Engineer: The target is a pentapeptide repeat-containing protein from Streptomyces.
Target sequence: MSTSPAPARRPHWPHCRRGADPTTDPVGCCGIHVPGYTTCLAHLDDRGRNTYLASLTPGADIDHRGTPFTQNLLQSLLRSLRDPTTGKPHLGKAWFSRATFTGPAHFDGARFAGGALFHEATFTHDARFDSVTFSDHAEFGGGDLHGRRHVQRGDVREGRRVPRGEVRQ
Starting nanobody, numbered straight along the chain: EVQLVESGGGLVQPGGSLRLSCAASDYTFSSYDMGWYRQAPGKGREFVAAILFTGLTDYADSVKGRFTISRDNSKNTVYLQMNSLRAEDTAVYYCAAYSPRTDRVAYWGQGTQVTVSS

Modelled complex:
């Protein structure tokens, strides 16, 4: 990871840019665009957010890299991915690299059928992964150690290894 | 290990078109975000376009409306359709595969020359 004394690294994905200013902060919000919109999930208006969330089905691949999640936003996303037969969130590929979680991040009981990526994610409060199933690879690491919470190992299904991380206040 | 091979470069007059292809050797191609970069003589390598594993695209401002990136996962190939070419587009064009882990280019192709000249 580069440590150059430049503004925040521009993501290679189309990003929200909320708060961007050409001279003082040319990047702005790094959250990836929601498909069909020019903002990330966090900065959609309520109508756009509800439309997107309603389009999700259990097992869907999601990509919310760079997105700033409140507790309520994360819970709304996971609820939209709830498998009605198990009552638990069911995701395909789930990409959260460089996302920020500004409140408790509860993934308990979730099933990840594809790669679950949290590289350089920042957790400012508790991050819980109790009883999580990873059918594929799960990656953690990098990000702001000052904001991290303890991340417990989830259940391993199909022989996939779950990386252990630690988040502290 | 991903090997990327570009093709389709050449000499073209201003206003003309070219289509670049980048073939990838890895069966996991469908899980990569892919991109095109270019480098003119004496300059640094600059971003041109990206296409995410989901199909979402992004472009440098200098090429918006003229260039289109696309991918065909069944052929492990990414394309760059370049229309309305200008002298300023002259460069070596490089295919790139982004690391899913670091948001950085993990693999580069060897490049294909595009020359726009009257």
């Amino acid at each position: 990871m580069s440590t150059s004394p430049a503004p925040a690294r521009r993501p290679h994905w189309p990003h929200c840019r909320r708060g961007a200013d050409p001279t003082t902060d040319p990047v702005g919000c790094c959250g990836i665009h929601v498909p069909g919109y020019t903002t990330c999930l966090a900065h959609l208006d309520d109508r756009g957010r509800n439309t997107y969330l309603a389009s999700l089905t259990p097992g869907a691949d999601i990509d919310h890299r760079g997105t700033p999640f409140t507790q309520n936003l994360l819970q709304s996303l996971l609820r939209s991915l709830r498998d009605p037969t198990t009552g638990k969130p069911h995701l395909g590929k789930a990409w959260f690299s460089r996302a920020t979680f500004t409140g408790p991040a509860h993934f308990d009981g979730a099933r990840f059928a594809g790669g679950a990526l949290f590289h350089e994610a920042t957790f400012t409060h508790d991050a819980r992964f109790d009883s999580v199933t990873f059918s594929d690879h799960a990656e953690f690491g990098g990000g702001d150690l000052h904001g991290r919470r303890h991340v417990q190992r989830g259940d391993v299904r199909e022989g996939r290894r779950v990386p252990r991380g630690e988040v502290r206040q | 290990e991903v090997q990327l091979v570009e093709s389709g470069g050449g000499l073209v007059q201003p206003g003309g078109s070219l289509r670049l292809s980048c073939a990838a050797s890895d069966y996991t191609f469908s899980s990569y975000d892919m991109g095109w970069y270019r480098q003119a003589p004496g300059k640094g390598r600059e971003f041109v376009a990206a296409i995410l594993f989901t199909g979402l695209t992004d472009y440098a401002d200098s090429v918006k409306g003229r260039f289109t990136i696309s991918r065909d996962n069944s052929k492990n190939t990414v394309y760059l359709q370049m229309n309305s070419l200008r002298a300023e587009d002259t460069a070596v064009y490089y295919c790139a595969a982004y690391s899913p882990r670091t948001d950085r280019v993990a693999y580069w192709g060897q490049g294909t020359q595009v020359t726009v000249s009257s």

Analyst: Every structure and outcome here is computed rather than measured: a model scores its own predicted interfaces to judge how each change affects binding.

Engineer: First round: A50T in CDR2 with D103H in CDR3. True or false: compared with the starting design, this pair changes predicted binding very little.

Analyst: True; the two are predicted to be about even, so the starting design stays the incumbent. Binder residue 50 only grazes the target's His12, as Ala or as Thr. At 103, Asp forms salt bridges with the target's Arg9 and Arg98 and packs on His12 and Trp13. His gives up those bridges but hydrogen-bonds to the target's Arg65 and Ser97, and its backbone bonds to His12. The new polar contacts probably offset the lost charge pairing.

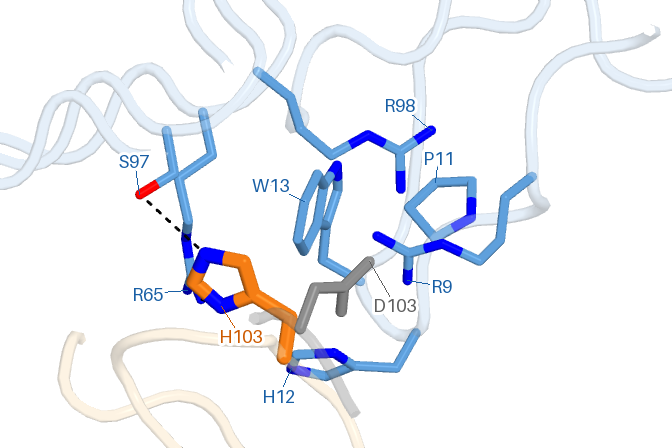
Close-up of D103H, with the old side chain in gray, the new one in orange and target residues including Arg9, His12, Trp13, Arg65, Ser97 and Arg98 in blue. Throughout, dashed lines are the polar contacts of just the one model drawn; some don't hold up in repeat predictions, and the text doesn't count them.

Engineer: Now Y98L, in CDR3. Assuming it were built, would it be expected to beat the incumbent at binding the target?

Analyst: Probably not; it is predicted to fall short, and the incumbent stays. Tyr98 packs on the target's His12, and Leu98 still does. Elsewhere, binder Thr102 gains packing on the target's His119, and binder Arg104 gains a salt bridge with its Glu120, yet the prediction still drops. A plausible reason is that an aromatic ring suits His12 better than a smaller aliphatic chain.

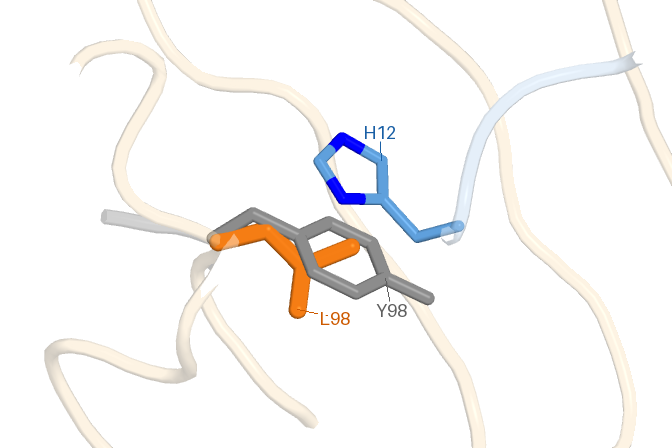
Close-up of Y98L beside the target's His12.

Engineer: D33A in CDR1 comes with T57V in CDR2. Is predicted binding enhanced?

Analyst: No, it is greatly diminished, and the incumbent stays. Asp33 hydrogen-bonds to and packs on the target's His12 and forms a salt bridge with its Arg65. Thr57 only brushes the target's Pro14. The model can't place this variant with confidence, so there are no new contacts to read. Ala has no charge to offer Arg65, which makes D33A the likelier culprit, though the pair was tested together.

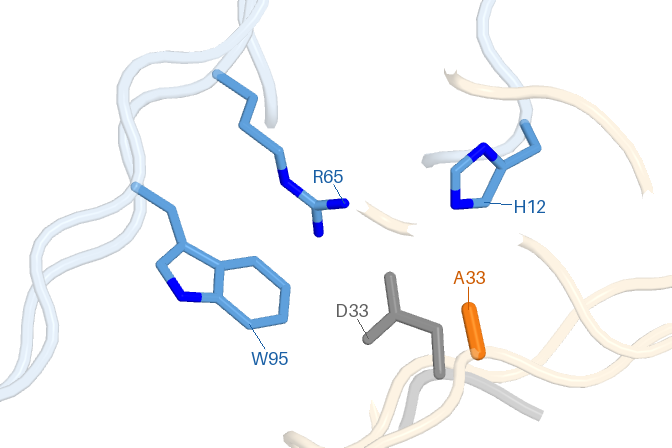
Close-up of D33A, with the target's His12, Arg65 and Trp95.

Engineer: R104L, in CDR3. True or false: it changes predicted binding very little against the incumbent.

Analyst: True; it is expected to be about even, so the incumbent stays. Arg104 packs on the target's Arg9, a residue of the same charge. Leu104 keeps the packing and removes the charge clash, but that brings no clear predicted gain. The repulsion was probably minor.

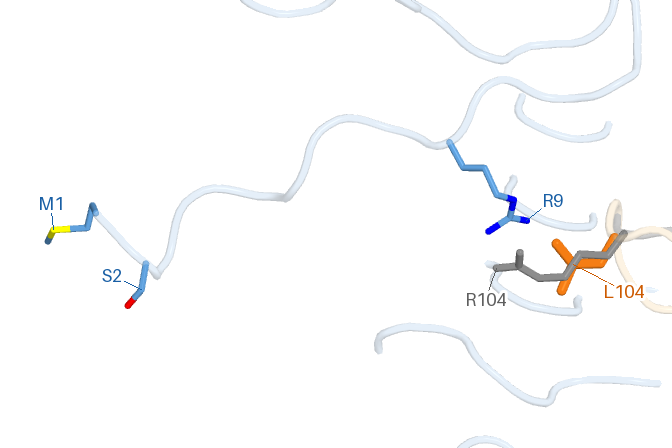
Close-up of R104L, with the target's Met1, Ser2 and Arg9.

Engineer: Two CDR1 swaps together, S31T and D33F. If built, would this variant be expected to beat the incumbent?

Analyst: Probably not; it is predicted to fall far short, and the incumbent stays. Ser31 hydrogen-bonds to the target's Lys93, while Asp33 holds His12 and Arg65. Again the model finds no placement it trusts. Phe is bulky and uncharged, so it can't replace Asp's salt bridge, but this pair doesn't separate the two effects.

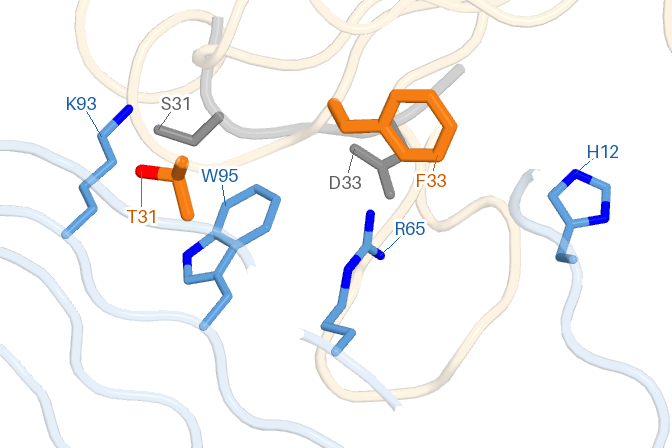
Close-up of S31T and D33F, with the target's His12, Arg65, Lys93 and Trp95.

Engineer: L52T in CDR2, paired with D103E in CDR3. Is predicted binding enhanced?

Analyst: Yes, enhanced; both swaps carry forward into a new incumbent. Leu52 packs on the target's Trp13, Pro14 and Ile32, whereas Thr52 touches that area only lightly. Glu103 keeps the salt bridge with Arg9 and the packing on His12 and Trp13, and adds a backbone hydrogen bond to His12. It loses the bridge to Arg98 and sits near the target's like-charged Glu120. Meanwhile binder Leu56 newly reaches the target's His33 and Pro35, perhaps because the smaller Thr leaves it room. The gain belongs to the pair.

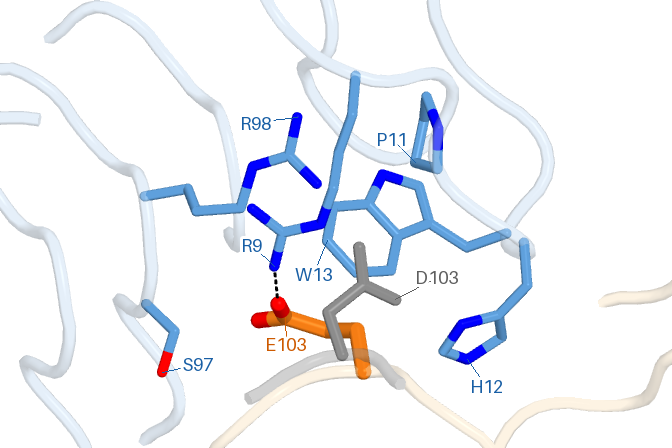
Close-up of D103E, with target residues including Arg9, His12, Trp13 and Arg98.

Engineer: On that incumbent, D33Y in CDR1 and T52F in CDR2. True or false: predicted binding changes very little.

Analyst: False; predicted binding deteriorates, and the incumbent stays. Tyr33 gives up His12 and the Arg65 salt bridge, packing on the target's Trp95 instead. Phe52 packs on Trp13 and Pro14. Binder Phe53 and Pro100 also pick up contacts, but Glu103 loses its hold on His12. Extra aromatic packing apparently doesn't make up for the lost polar contacts, though the swaps can't be judged singly.

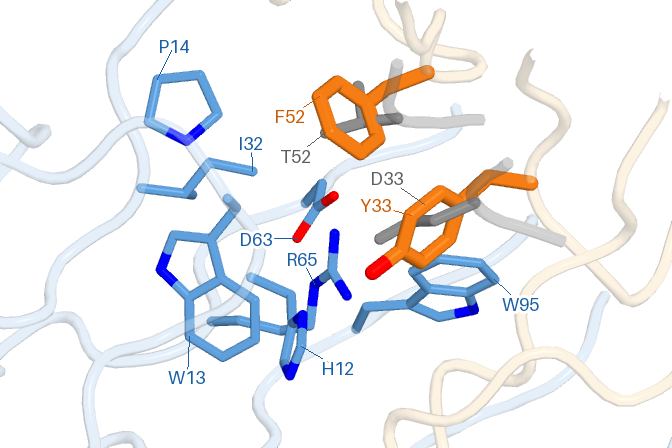
Close-up of D33Y and T52F, with target residues including His12, Trp13, Pro14, Arg65 and Trp95.

Engineer: D33W in CDR1, with E103Q in CDR3. If built, would it be expected to beat the incumbent?

Analyst: Probably not; a large predicted loss leaves the incumbent in place. Asp33 and Glu103 supply negative charge to the target's Arg65 and Arg9 respectively, and neither Trp nor Gln carries any. That may be why the model has no confident placement here, but the round can't say which swap matters more.

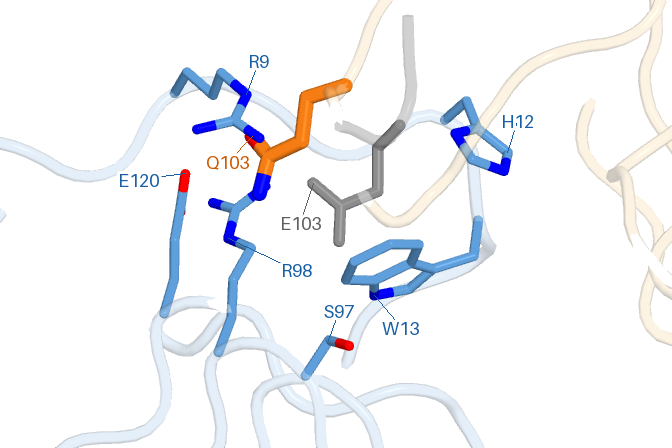
Close-up of E103Q, laid onto the earlier design's pose, with target residues including Arg9, His12, Trp13 and Glu120.

Engineer: F53W and G55S, both in CDR2. Is predicted binding enhanced?

Analyst: Yes, enhanced; both swaps join the incumbent. Phe53 packs on the target's Asp63, Lys93 and Trp95. Trp53 keeps all three, extends to Asp61 and Ile62, and hydrogen-bonds to Asp63. Residue 55 has no steady target contact before or after. Trp's larger, more polar ring system is the likely source of the gain, though G55S isn't tested alone.

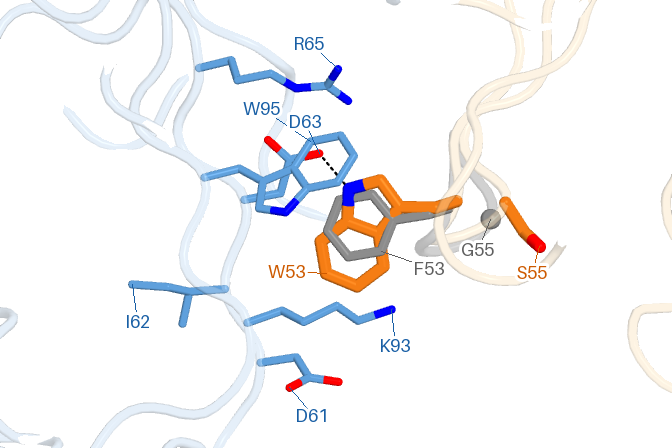
Close-up of F53W and G55S, with target residues including Asp61, Ile62, Asp63, Lys93 and Trp95.

Engineer: W53F in CDR2 and E103D in CDR3. True or false: predicted binding hardly moves against the incumbent.

Analyst: False; it is predicted to get worse, and the incumbent stays. Phe53 loses Asp61, Ile62 and the hydrogen bond to Asp63. Asp103, by contrast, gains salt bridges with the target's Arg9 and Arg98 and a backbone hydrogen bond to His12. Those gains don't rescue the prediction, so the smaller ring at 53 is the suspect, pending a test of E103D alone.

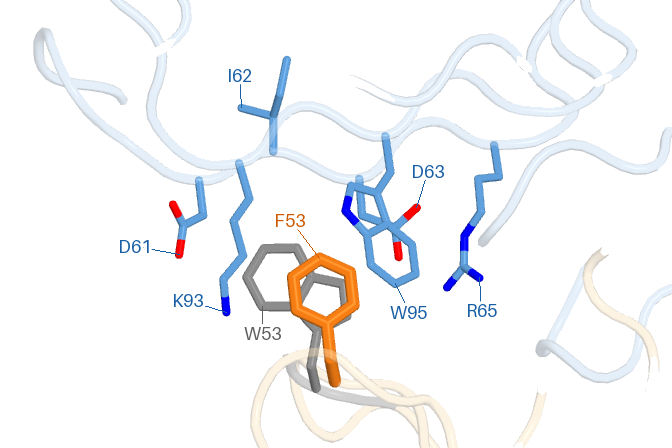
Close-up of W53F, with target residues including Asp61, Ile62, Asp63, Lys93 and Trp95.

Engineer: W53A, by itself. Would it be expected to beat the incumbent?

Analyst: Probably not; it is predicted to fall short, so the incumbent stays. Ala53 has no steady contact with the target, so everything Trp53 does there is gone. As a single swap, it ties the predicted loss directly to this side chain, most simply through lost size and aromaticity.

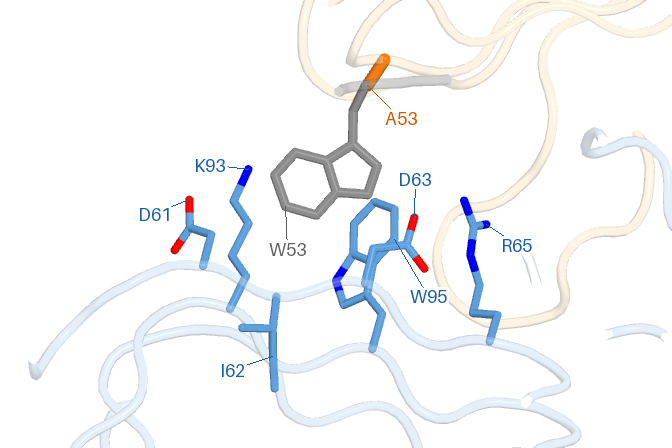
Close-up of W53A, with target residues including Asp61, Ile62, Asp63, Lys93 and Trp95.

Engineer: D58N, in CDR2. Is predicted binding enhanced?

Analyst: Yes, enhanced, and Asn58 carries forward. In the incumbent, Asp58 packs only on the target's Pro14. The Asn58 side chain keeps that, adds packing on Trp13 and hydrogen-bonds to the backbone of His12. A neutral, polar amide seems to suit this spot better than a charge.

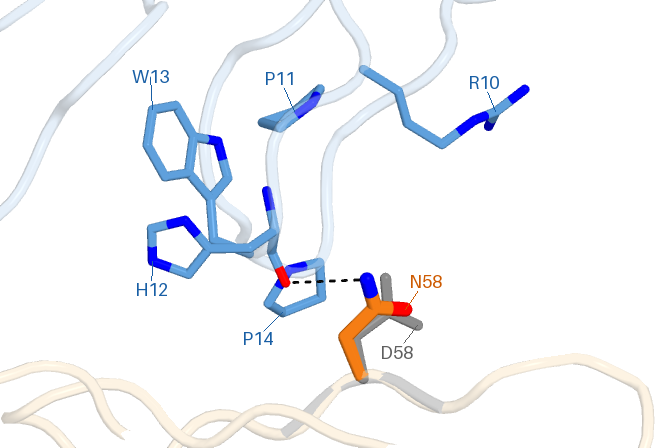
Close-up of D58N, with the target's Arg10, Pro11, His12, Trp13 and Pro14.

Engineer: S31Q in CDR1 and R101S in CDR3. True or false: predicted binding changes very little.

Analyst: True; they are predicted to be about level, and the incumbent stays. Gln31 swaps Ser31's hydrogen bond to Lys93 for light contact with Lys93 and Trp95. Ser101 replaces Arg101's salt bridge to the target's Glu139 with a hydrogen bond. Keeping a polar link to Glu139 may be enough here.

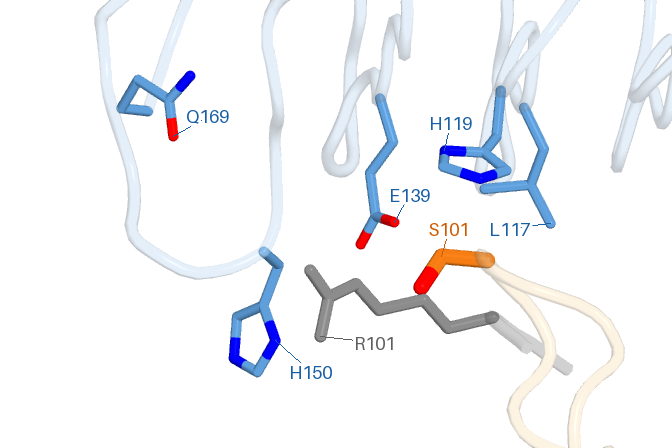
Close-up of R101S, with target residues including Leu117, His119 and Glu139.

Engineer: S55G and N58D, both in CDR2. If built, would this variant be expected to beat the incumbent?

Analyst: Probably not; it is predicted to be worse, and the incumbent stays. Asp58 forms a salt bridge with the target's Arg10 but loses the hydrogen bond to His12's backbone and the packing on Trp13. Residue 55 touches nothing steadily either way. The result agrees with D58N tested alone: the Arg10 bridge seems a poor trade for Asn's contacts.

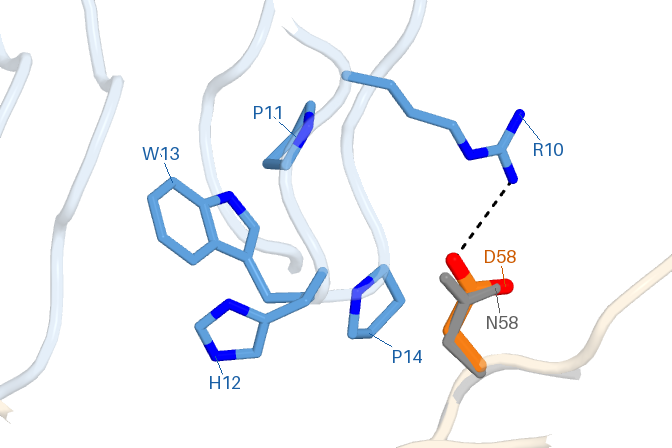
Close-up of N58D, with the target's Arg10, Pro11, His12, Trp13 and Pro14.

Engineer: R101F and R104L, both in CDR3. Is predicted binding enhanced?

Analyst: No, it is essentially unaltered, so the incumbent stays. Phe101 trades the Glu139 salt bridge for packing on the target's Leu117, His137 and Glu139, plus a backbone hydrogen bond to His119. Leu104 has no steady contact, whereas Arg104 merely sits near like-charged Arg9. Packing at 101 probably stands in for the lost charge pair.

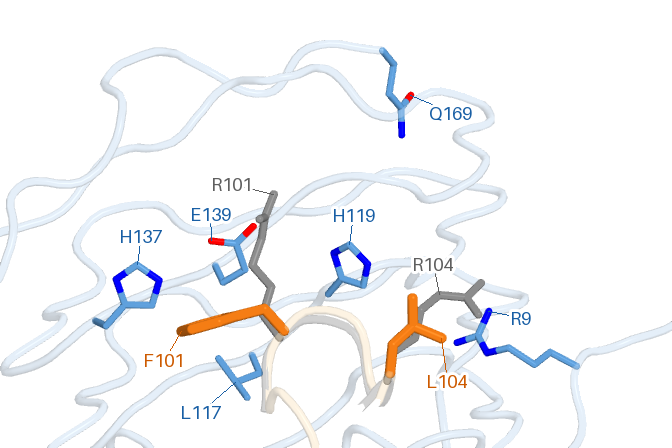
Close-up of R101F and R104L, with target residues including Arg9, Leu117, His119, His137 and Glu139.

Engineer: E103D alone, in CDR3. True or false: it makes very little difference to predicted binding.

Analyst: True; the two are expected to be about even, and the incumbent stays. Both acids form salt bridges with the target's Arg9 and Arg98 and pack on Trp13. Asp also moves away from Glu120, with no clear benefit. Charge appears to matter more than length here, which strengthens the case that W53F caused the loss when these two swaps came together.

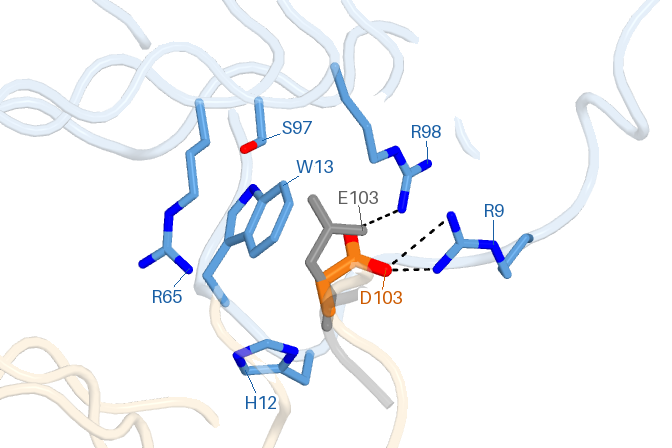
Close-up of E103D, with target residues including Arg9, Trp13, Arg98 and His12.

Engineer: So which design is the overall best, and what does it teach?

Analyst: It is the incumbent carrying L52T, D103E, F53W, G55S and D58N, predicted to bind far better than the start.
Final sequence: EVQLVESGGGLVQPGGSLRLSCAASDYTFSSYDMGWYRQAPGKGREFVAAITWTSLTNYADSVKGRFTISRDNSKNTVYLQMNSLRAEDTAVYYCAAYSPRTERVAYWGQGTQVTVSS

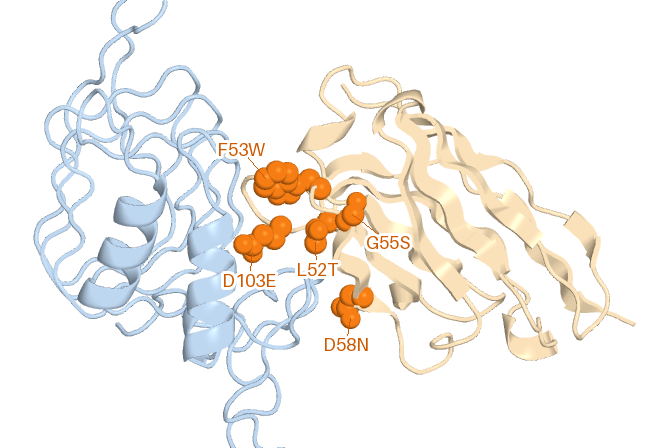
The whole final complex, target in pale blue and binder in pale orange, with side chains that differ from the start as orange spheres.

Engineer: What does this target want from a binder?

Analyst: The predictions favor polar and charged anchors around a few well-placed aromatics. Keep Asp at 33, facing the target's His12 and Arg65: Ala, Phe, Tyr and Trp all came with predicted losses, though always alongside another swap. Put Trp at 53, where it covers Asp61 to Asp63, Lys93 and Trp95; Ala is clearly worse, and Phe looks weaker. Use Asn at 58 to reach His12's backbone and Trp13. Keep Tyr at 98 against His12, at least over Leu.

At 103, an acid suits Arg9 and Arg98, and Asp or Glu serves equally well; His also held level in the starting design, alongside A50T. Positions 101 and 104 look forgiving. The value of Thr52 and Ser55 is unsettled, since neither was isolated.

Avoid trading Asp33 for bulk, shrinking Trp53, or putting a charge back at 58. And don't count contacts alone: several variants gained some and were still predicted to bind less well.